# Mutating a minibinder against ribonuclease H

The starting design is a helical minibinder of 63 residues that rests its third helix against strands and neighbouring loops of its target, ribonuclease H. Its second and fourth helices add contacts alongside. All structures and binding effects described here are computed, not measured.

Target sequence: MSKKEVIIYTDGACSGNPGAGGWAAIILFQDYRKDIYGREENTTNNKMELTAVINGLKALKFSCNINLYTDSLYIKHGITEWINKWKVNGWKTSNKKSVKNMELWKELDNVASQHEIDWKWVKAHSGNKYNEEADSLARKAIIDA

Starting binder sequence: MSPEERKILRAVFPFFNREQRRIFRRAYRRFGGDLELALLLIFIFSDGEEAYKEYRRFLRERR

Predicted structure:
């Protein structure tokens, strides 16, 4: 039986805080490649990082085994440290306010649960080819819209 | 191919253009008869949005 082994590289970019933003995902399966990307007005880098991951996962159409590469420390800390606590405490900060980007985090959690994901945390600007290409696509999405 | 897989293919194959049919047949053979992998290639990598919409419709309406 063939395996649904998929590789995804994601990145987000924003020209301000807030400002015009772009997101990108590069989806790789064997020798096939699909690039997806988009633009949002009046957003933030962290929202674009979340959006890139969400849209990359949603593009798959089937449950897959995924190696997902991102250089976002925000995504890393959310996935490895924060999200399990948020799910238990009703998505609240210590000040009893809703966590930032709660709806995007909820959506990420929902789509991620449909797959088997091995998260690959990469350093920004470390020379990883696809990570750099995802960054370029996200930034280009801001300009070309 | 299972009876369920045959129903799926029958529902979506009419929505493949000529190129997509060629890609699908080659992929299905290459992947050892794995329907989902062959469909994945069409839906994600080969402009298969129309066929994917029909696939979703079929899944919603099956008994």
């Amino acid at each position: 039986m063939s395996k649904k082994e998929v590789i995804i590289y994601t990145d987000g970019a924003c020209s301000g805080n807030p400002g015009a933003g772009g997101w990108a995902a590069i989806i790789l399966f064997q020798d096939y490649r699909k690039d997806i990307y988009g633009r949002e007005e009046n957003t933030t880098n962290n929202k674009m990082e979340l959006t890139a991951v969400i849209n990359g996962l949603k593009a798959l159409k089937f449950s897959c085994n995924i190696n997902l590469y991102t250089d976002s420390l925000y995504i890393k800390h959310g996935i490895t440290e924060w999200i399990n606590k948020w799910k238990v405490n009703g998505w609240k900060t210590s000040n009893k306010k809703s966590v930032k980007n709660m709806e995007l985090w909820k959506e990420l959690d929902n789509v991620a649960s449909q797959h088997e994901i091995d998260w690959k945390w990469v350093k920004a600007h470390s020379g990883n080819k696809y990570n750099e290409e995802a960054d370029s696509l996200a930034r280009k999405a801001i300009i070309d819209a | 191919m299972s009876p369920e897989e045959r129903k799926i293919l029958r529902a979506v194959f009419p929505f493949f253009n000529r190129e997509q049919r060629r890609i699908f047949r080659r992929a299905y053979r290459r992947f050892g008869g794995d329907l989902e992998l062959a469909l994945l290639l069409i839906f994600i990598f080969s402009d298969g949005e129309e066929a994917y919409k029909e696939y979703r419709r079929f899944l919603r309406e099956r008994r």

The binder's Leu37, Leu40, Leu41 and Phe45 gather around the target's Phe29, while its Leu39, Phe43 and Tyr55 are among the residues that meet the target's Phe62. Each variant is made from the working design, meaning the best design so far, and compared with it. Mutations always refer to the binder.

## I44H

The binder's Ile44, in the third helix, rests against the target's Leu60. What happens when histidine takes its place?

The modelled interface deteriorates sharply, and the binder can no longer be placed reliably on the target. A flat, polar ring is probably a poor substitute for a branched hydrocarbon beside leucine. Ile44 stays.

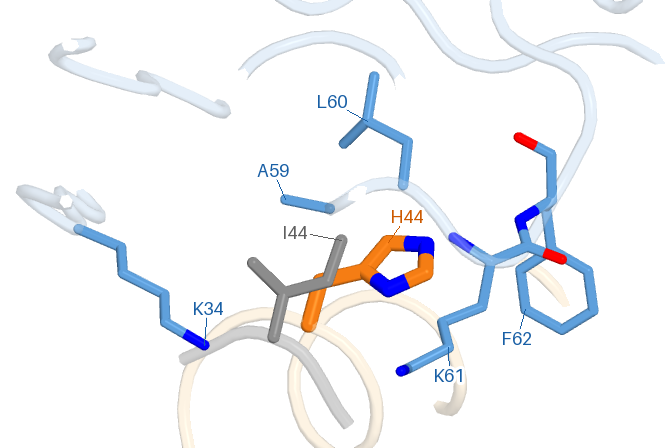
I44H near the target's Lys34, Ala59, Leu60, Lys61 and Phe62, with the old side chain gray, the new one orange and target residues blue. Here and below, any dashes link polar atoms that lie close in one sampled model; only those that persist from model to model count as bonds in the text.

## Y52L

In the binder's fourth helix, Tyr52 lies against the target's Lys61. How does leucine fare here?

The modelled interface deteriorates greatly, leaving no dependable pose to inspect. The starting design may rely on the broad ring lying along the lysine's hydrocarbon stem. The mutation is dropped.

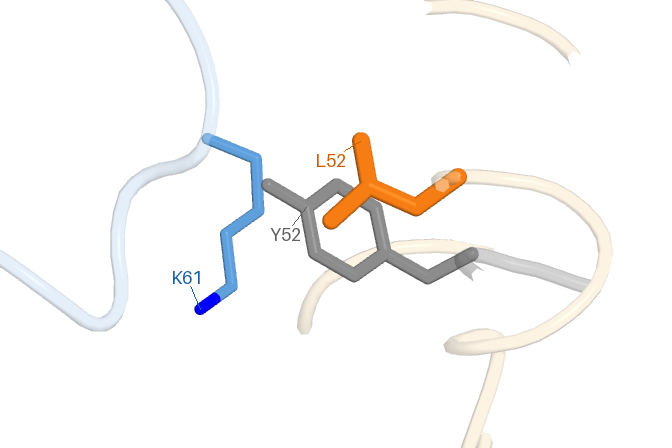
Y52L beside the target's Lys61.

## Y52H

Histidine offers a smaller, more polar ring where the binder's Tyr52 meets the target's Lys61. What follows from this swap?

The modelled interface deteriorates. His52 still touches that lysine, but the binder's Leu37 loses the target's Lys3. The smaller ring may seat the binder a little differently, and the starting design remains the working design.

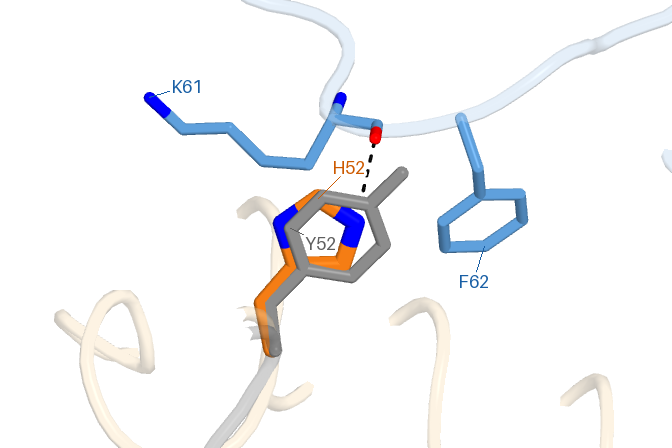
Y52H near the target's Lys61 and Phe62, with the old binder superimposed on the new pose.

## D34L

Asp34 sits in the binder loop before the third helix and has no consistent target contact. What does leucine do there?

With leucine, the modelled interface deteriorates. The new side chain reaches the target's Lys3, while the binder's Phe45 parts from the target's Ile27. Aspartate often stabilizes the start of a helix, so losing it could cost more than the added contact repays. Asp34 is retained.

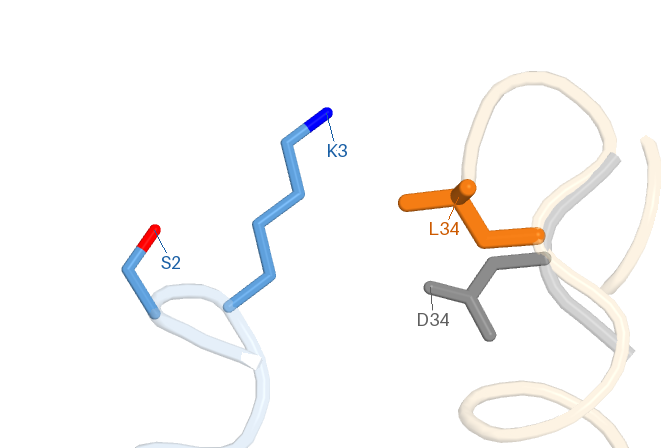
D34L with the target's Ser2 and Lys3.

## F45Y

The binder's Phe45 reaches from the third helix across the target's strand residues Ile27, Phe29, Tyr32, Arg33 and Lys34. What is the effect of adding a hydroxyl to make tyrosine?

The result is a large deterioration of the modelled interface, with no trustworthy placement of the binder. The hydroxyl may crowd this patch or become buried without a hydrogen-bond partner. The variant is set aside.

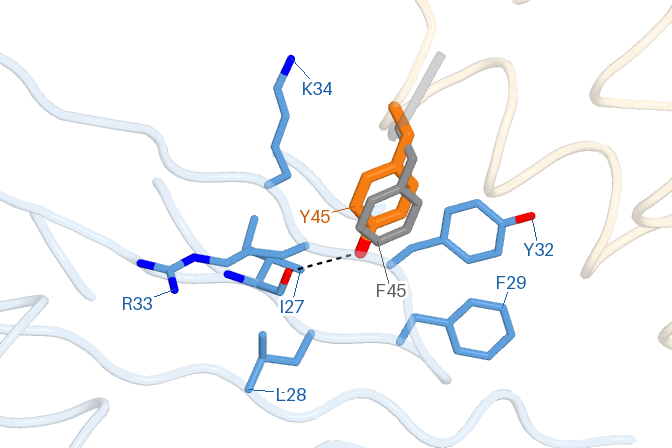
F45Y among the target's Ile27, Leu28, Phe29, Tyr32, Arg33 and Lys34.

## I23L+F45M

The binder's Ile23, in the second helix, makes no lasting target contact, while its Phe45 covers the strand patch just described. What happens when they become leucine and methionine, respectively?

The modelled interface improves, and both mutations enter the working design. Leu23 meets the target's Tyr32, as the binder's Phe31 now does too. Met45 keeps the target's Tyr32, Arg33 and Lys34 but gives up Ile27 and Phe29. Different branching and a flexible methionine may let the binder close around the tyrosine, though neither mutation can be credited alone.

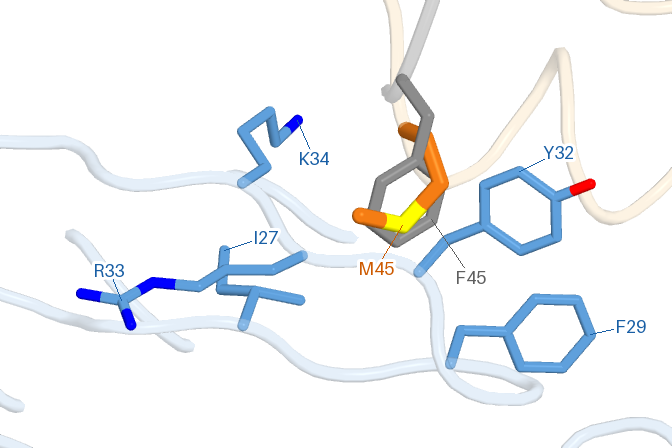
F45M among the target's Ile27, Phe29, Tyr32, Arg33 and Lys34.

## L40S

Midway along the binder's third helix, Leu40 now touches the target's Lys3, Lys4, Phe29 and Phe62. How does serine compare?

The modelled interface deteriorates. Of those partners, Ser40 keeps only Phe29, and the binder's Glu36 loses its salt bridge to the target's Lys3. Serine seems too short and polar to fill the space between the aromatic rings and lysine stems. It is not carried forward.

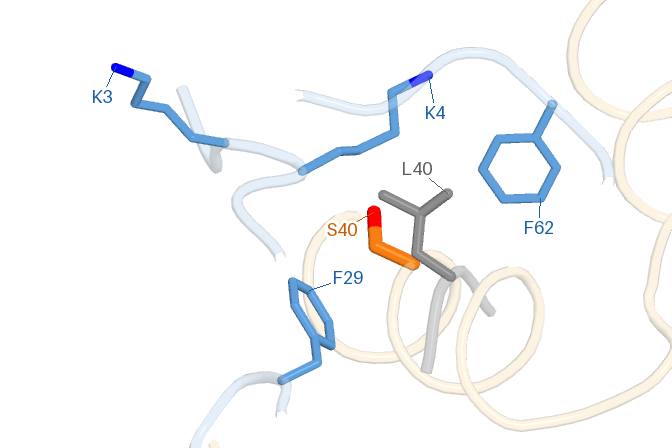
L40S facing the target's Lys3, Lys4, Phe29 and Phe62.

## Y52F

In the working design, the binder's Tyr52 leans on the target's Phe62. What comes of removing its hydroxyl to leave phenylalanine?

The modelled interface deteriorates severely. Phe52 keeps the same partner, while a salt bridge between the binder's Asp34 and the target's Lys3 disappears. These contacts do not explain so large an effect. The working design is unchanged.

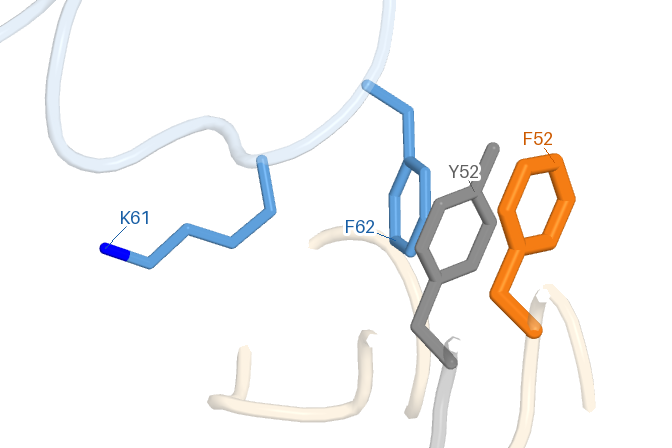
Y52F next to the target's Lys61 and Phe62.

## R30K

From the binder's second helix, Arg30 forms a salt bridge with the target's Asp31 and lies against its Tyr32, to which it also hydrogen-bonds. What changes with lysine?

The modelled interface holds about level. Lys30 still lies against the tyrosine but makes neither polar link, and the binder's Met45 gains the target's Ile27. Those links may contribute little, or the added packing may offset their loss. Arg30 is kept.

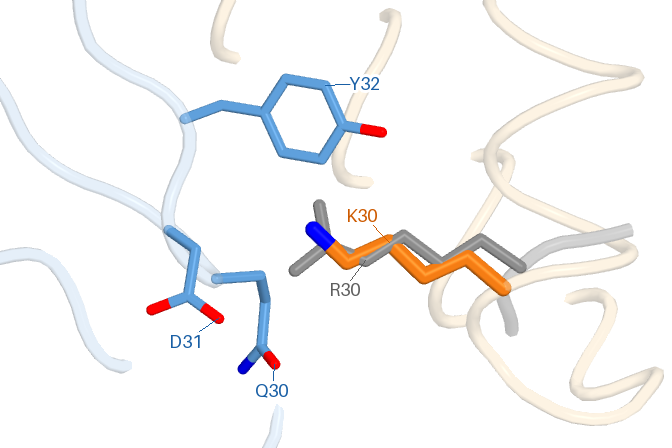
R30K alongside the target's Gln30, Asp31 and Tyr32.

## M45W

The binder's Met45 lies across the target's Tyr32, Arg33 and Lys34. How does the site respond to tryptophan?

A steep deterioration of the modelled interface follows, and no reliable pose emerges. The rigid double ring is probably too large for a space that accepts methionine or phenylalanine. Met45 remains.

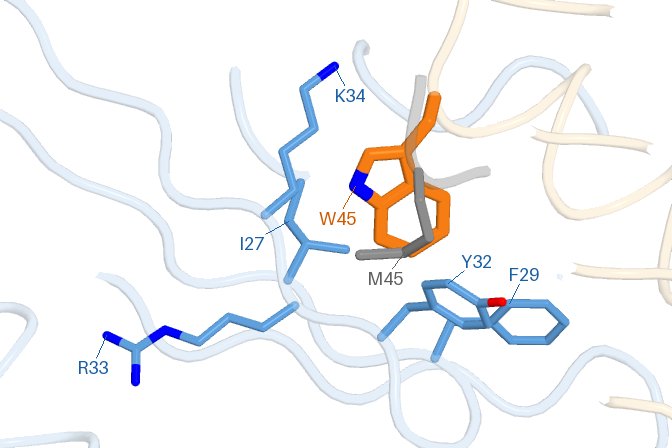
M45W against the target's Ile27, Phe29, Tyr32, Arg33 and Lys34.

## L37Y+L40Q

On the binder's third helix, Leu37 contacts the target's Lys3, Phe29 and Gln30, and Leu40 contacts the target's Lys3, Lys4, Phe29 and Phe62. What if the first becomes tyrosine and the second glutamine?

The modelled interface deteriorates heavily, and the binder's position becomes uncertain. Both mutations bring polar groups toward the target's Phe29, which may spoil its nonpolar cover. Their separate effects are unknown, and neither is kept.

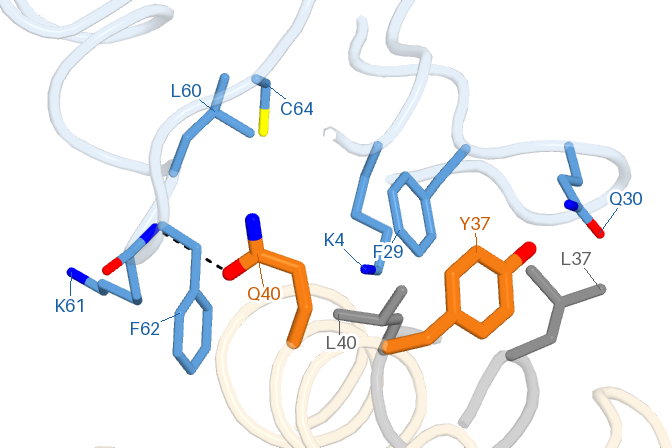
L37Y+L40Q with the target's Lys4, Phe29, Gln30, Leu60, Lys61, Phe62 and Cys64.

## L41V

The binder's Leu41, also in the third helix, touches the target's Phe29 and Tyr32. What does shortening it to valine do?

The modelled interface is essentially unchanged. Val41 reaches both rings, although some packing by the binder's Arg30 and Leu37 is lost. A smaller hydrocarbon appears sufficient here, but with no clear gain, Leu41 stays.

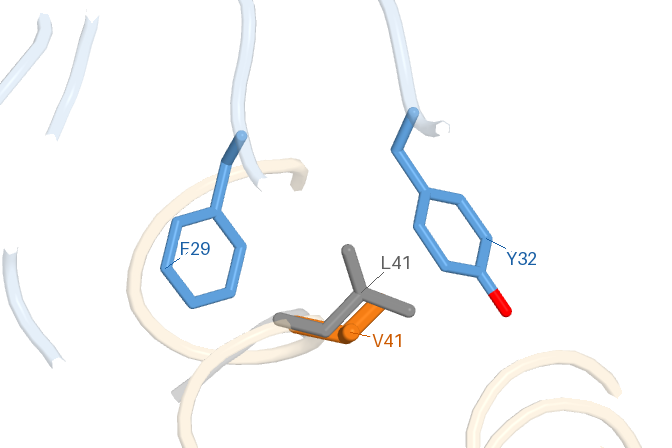
L41V beside the target's Phe29 and Tyr32.

## M45H

Where the binder's Met45 meets the target's Tyr32, Arg33 and Lys34, histidine would supply a compact ring. How does this variant fare?

The modelled interface deteriorates drastically, with no credible pose, so methionine is retained. Size alone is an unlikely cause, since the larger phenylalanine fits the starting design. Histidine, tyrosine and tryptophan all carry a polar group on a rigid ring, which this patch may tolerate poorly.

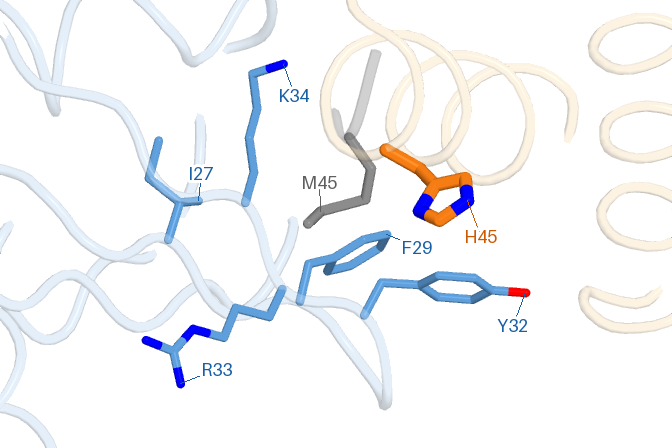
M45H amid the target's Ile27, Phe29, Tyr32, Arg33 and Lys34.

## Y52V

The binder's Tyr52 still rests on the target's Phe62. What happens with the small, branched valine?

Here the modelled interface deteriorates, and the variant is discarded. Val52 touches the target's Lys61 and Phe62, and the binder's Arg56 hydrogen-bonds to that lysine's backbone. Elsewhere, the binder's Ile44 trades the target's Phe62 for Leu60, and the binder's Arg30 and Leu40 each lose some packing. This rearrangement, or valine's low preference for helices, may outweigh the new contacts.

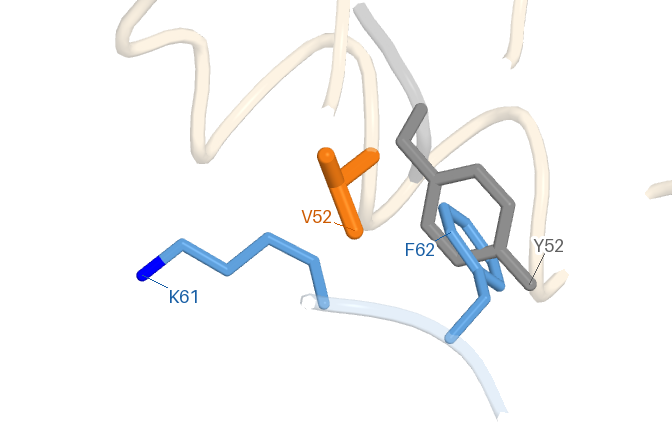
Y52V near the target's Lys61 and Phe62.

## L40Y

The binder's Leu40 sits among the target's Lys3, Lys4, Phe29 and Phe62. What follows when it becomes tyrosine?

The modelled interface improves, making this the working design. Tyr40 contacts the target's Lys3, Lys4 and Phe29, and the binder's Met45 picks up the target's Ile27. The binder's Glu36 loses a salt bridge and its Ile44 a backbone hydrogen bond. A broad ring plausibly covers the lysine stems and phenylalanine as serine cannot, with its hydroxyl tolerated near the charged groups.

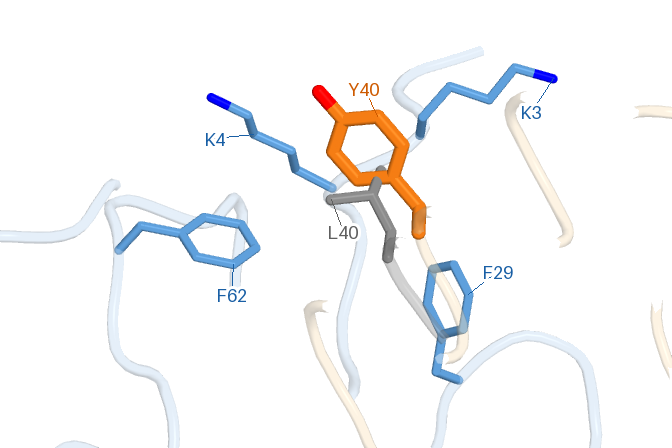
L40Y among the target's Lys3, Lys4, Phe29 and Phe62.

## E5D

Glu5, in the binder's first helix, has no regular partner on the target. What is the effect of aspartate?

The modelled interface stays much the same. Asp5 finds no partner either, as might be expected when the charge is conserved away from the binding surface. Glu5 is kept.

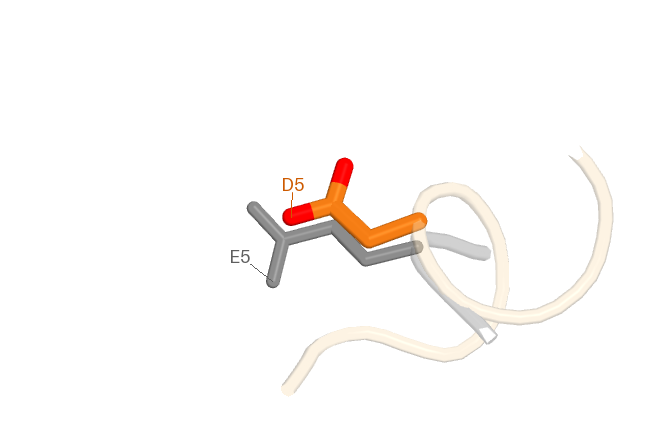
E5D, with no target residue close enough to draw.

## G48D+E49R

The binder's loop residue Gly48 makes no persistent target contact, and its Glu49, in the fourth helix, touches the target's Lys61. What do aspartate at 48 and arginine at 49 bring?

The modelled interface neither clearly improves nor deteriorates. Asp48 only grazes that lysine, while Arg49 lies against it much as glutamate does. Charge may matter little at this edge, or the mutations may offset each other. Neither is adopted.

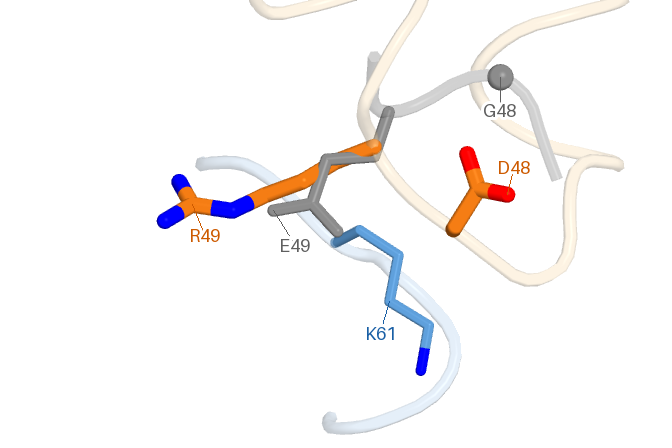
G48D+E49R by the target's Lys61.

## F43W

The binder's Phe43 extends from the third helix to the target's Phe62. How does the larger ring system of tryptophan compare?

With tryptophan, the modelled interface deteriorates. Trp43 keeps the same partner and gains no other. Contacts around the target's Lys3 and Lys4 reshuffle, and the binder's Met45 loses the target's Lys34. The extra bulk may nudge the helix out of its preferred position, and Phe43 stays.

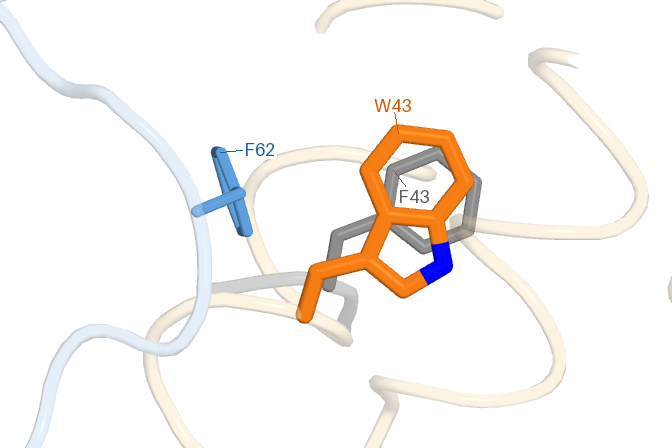
F43W against the target's Phe62.

## Y52L

The working design now carries I23L+L40Y+F45M, and its Tyr52 touches the target's Phe62 and hydrogen-bonds to the target's Lys4. What does leucine do in this setting?

The modelled interface improves, and the mutation is kept. Leu52 gives up the hydrogen bond and nestles against the target's Lys61 and Phe62. The binder's Glu36 and Leu37 regain links to the target's Lys3, and the binder's Ile44 recovers its backbone hydrogen bond to the target's Lys34.

The same mutation is very damaging in the starting design, so its effect depends on the intervening changes. They may seat the binder so that leucine, longer and more helix-friendly than valine, now fits this loop. Which of them makes the difference is unresolved.

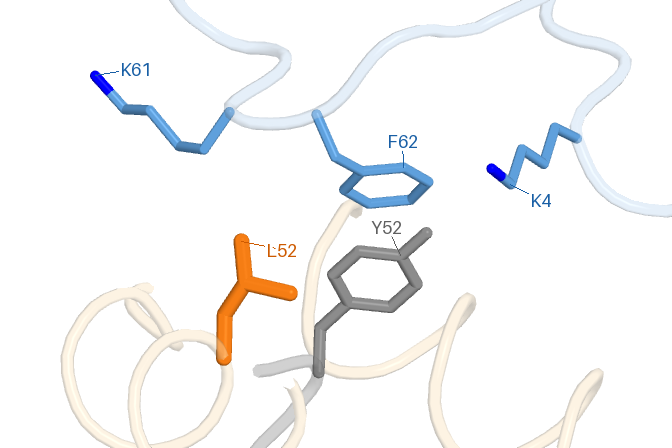
Y52L with the target's Lys4, Lys61 and Phe62.

## I23L+L40Y+F45M+Y52L

The best design overall combines these four mutations. Its modelled interface improves greatly on the starting one and is predicted with confidence.

Final binder sequence: MSPEERKILRAVFPFFNREQRRLFRRAYRRFGGDLELALYLIFIMSDGEEALKEYRRFLRERR

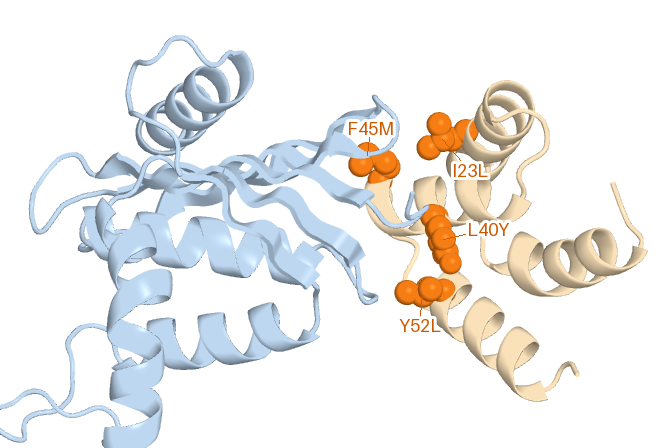
The final complex, with the target pale blue, the binder pale orange and the side chains changed by I23L+L40Y+F45M+Y52L as orange spheres.

The predictions favor a largely nonpolar helical face covering the target's Phe29, Tyr32 and Phe62. The binder's Leu37, Tyr40, Leu41, Ile44 and Met45 surround the first of these rings. Its Leu23, Arg30 and Phe31 help enclose the second, and its Phe43, Leu52 and Arg56 meet the third. At the rim, the binder's Asp34 and Glu36 form salt bridges with the target's Lys3.

On the binder, position 40 does best with the broad ring of tyrosine, position 41 accepts leucine or valine, and position 30 accepts arginine or lysine. Phenylalanine suits position 43, isoleucine suits 44, and methionine at 45 works together with leucine at 23. Leucine is favored at 52 only in the design carrying the other three mutations, so that position needs reassessing whenever the surrounding interface changes.

The predictions argue against rings bearing polar groups at binder positions 44 and 45, serine at 40, tryptophan at 43, leucine at 34 and the pair L37Y+L40Q. They favor side chains that fit the whole face together over those that merely add a local contact.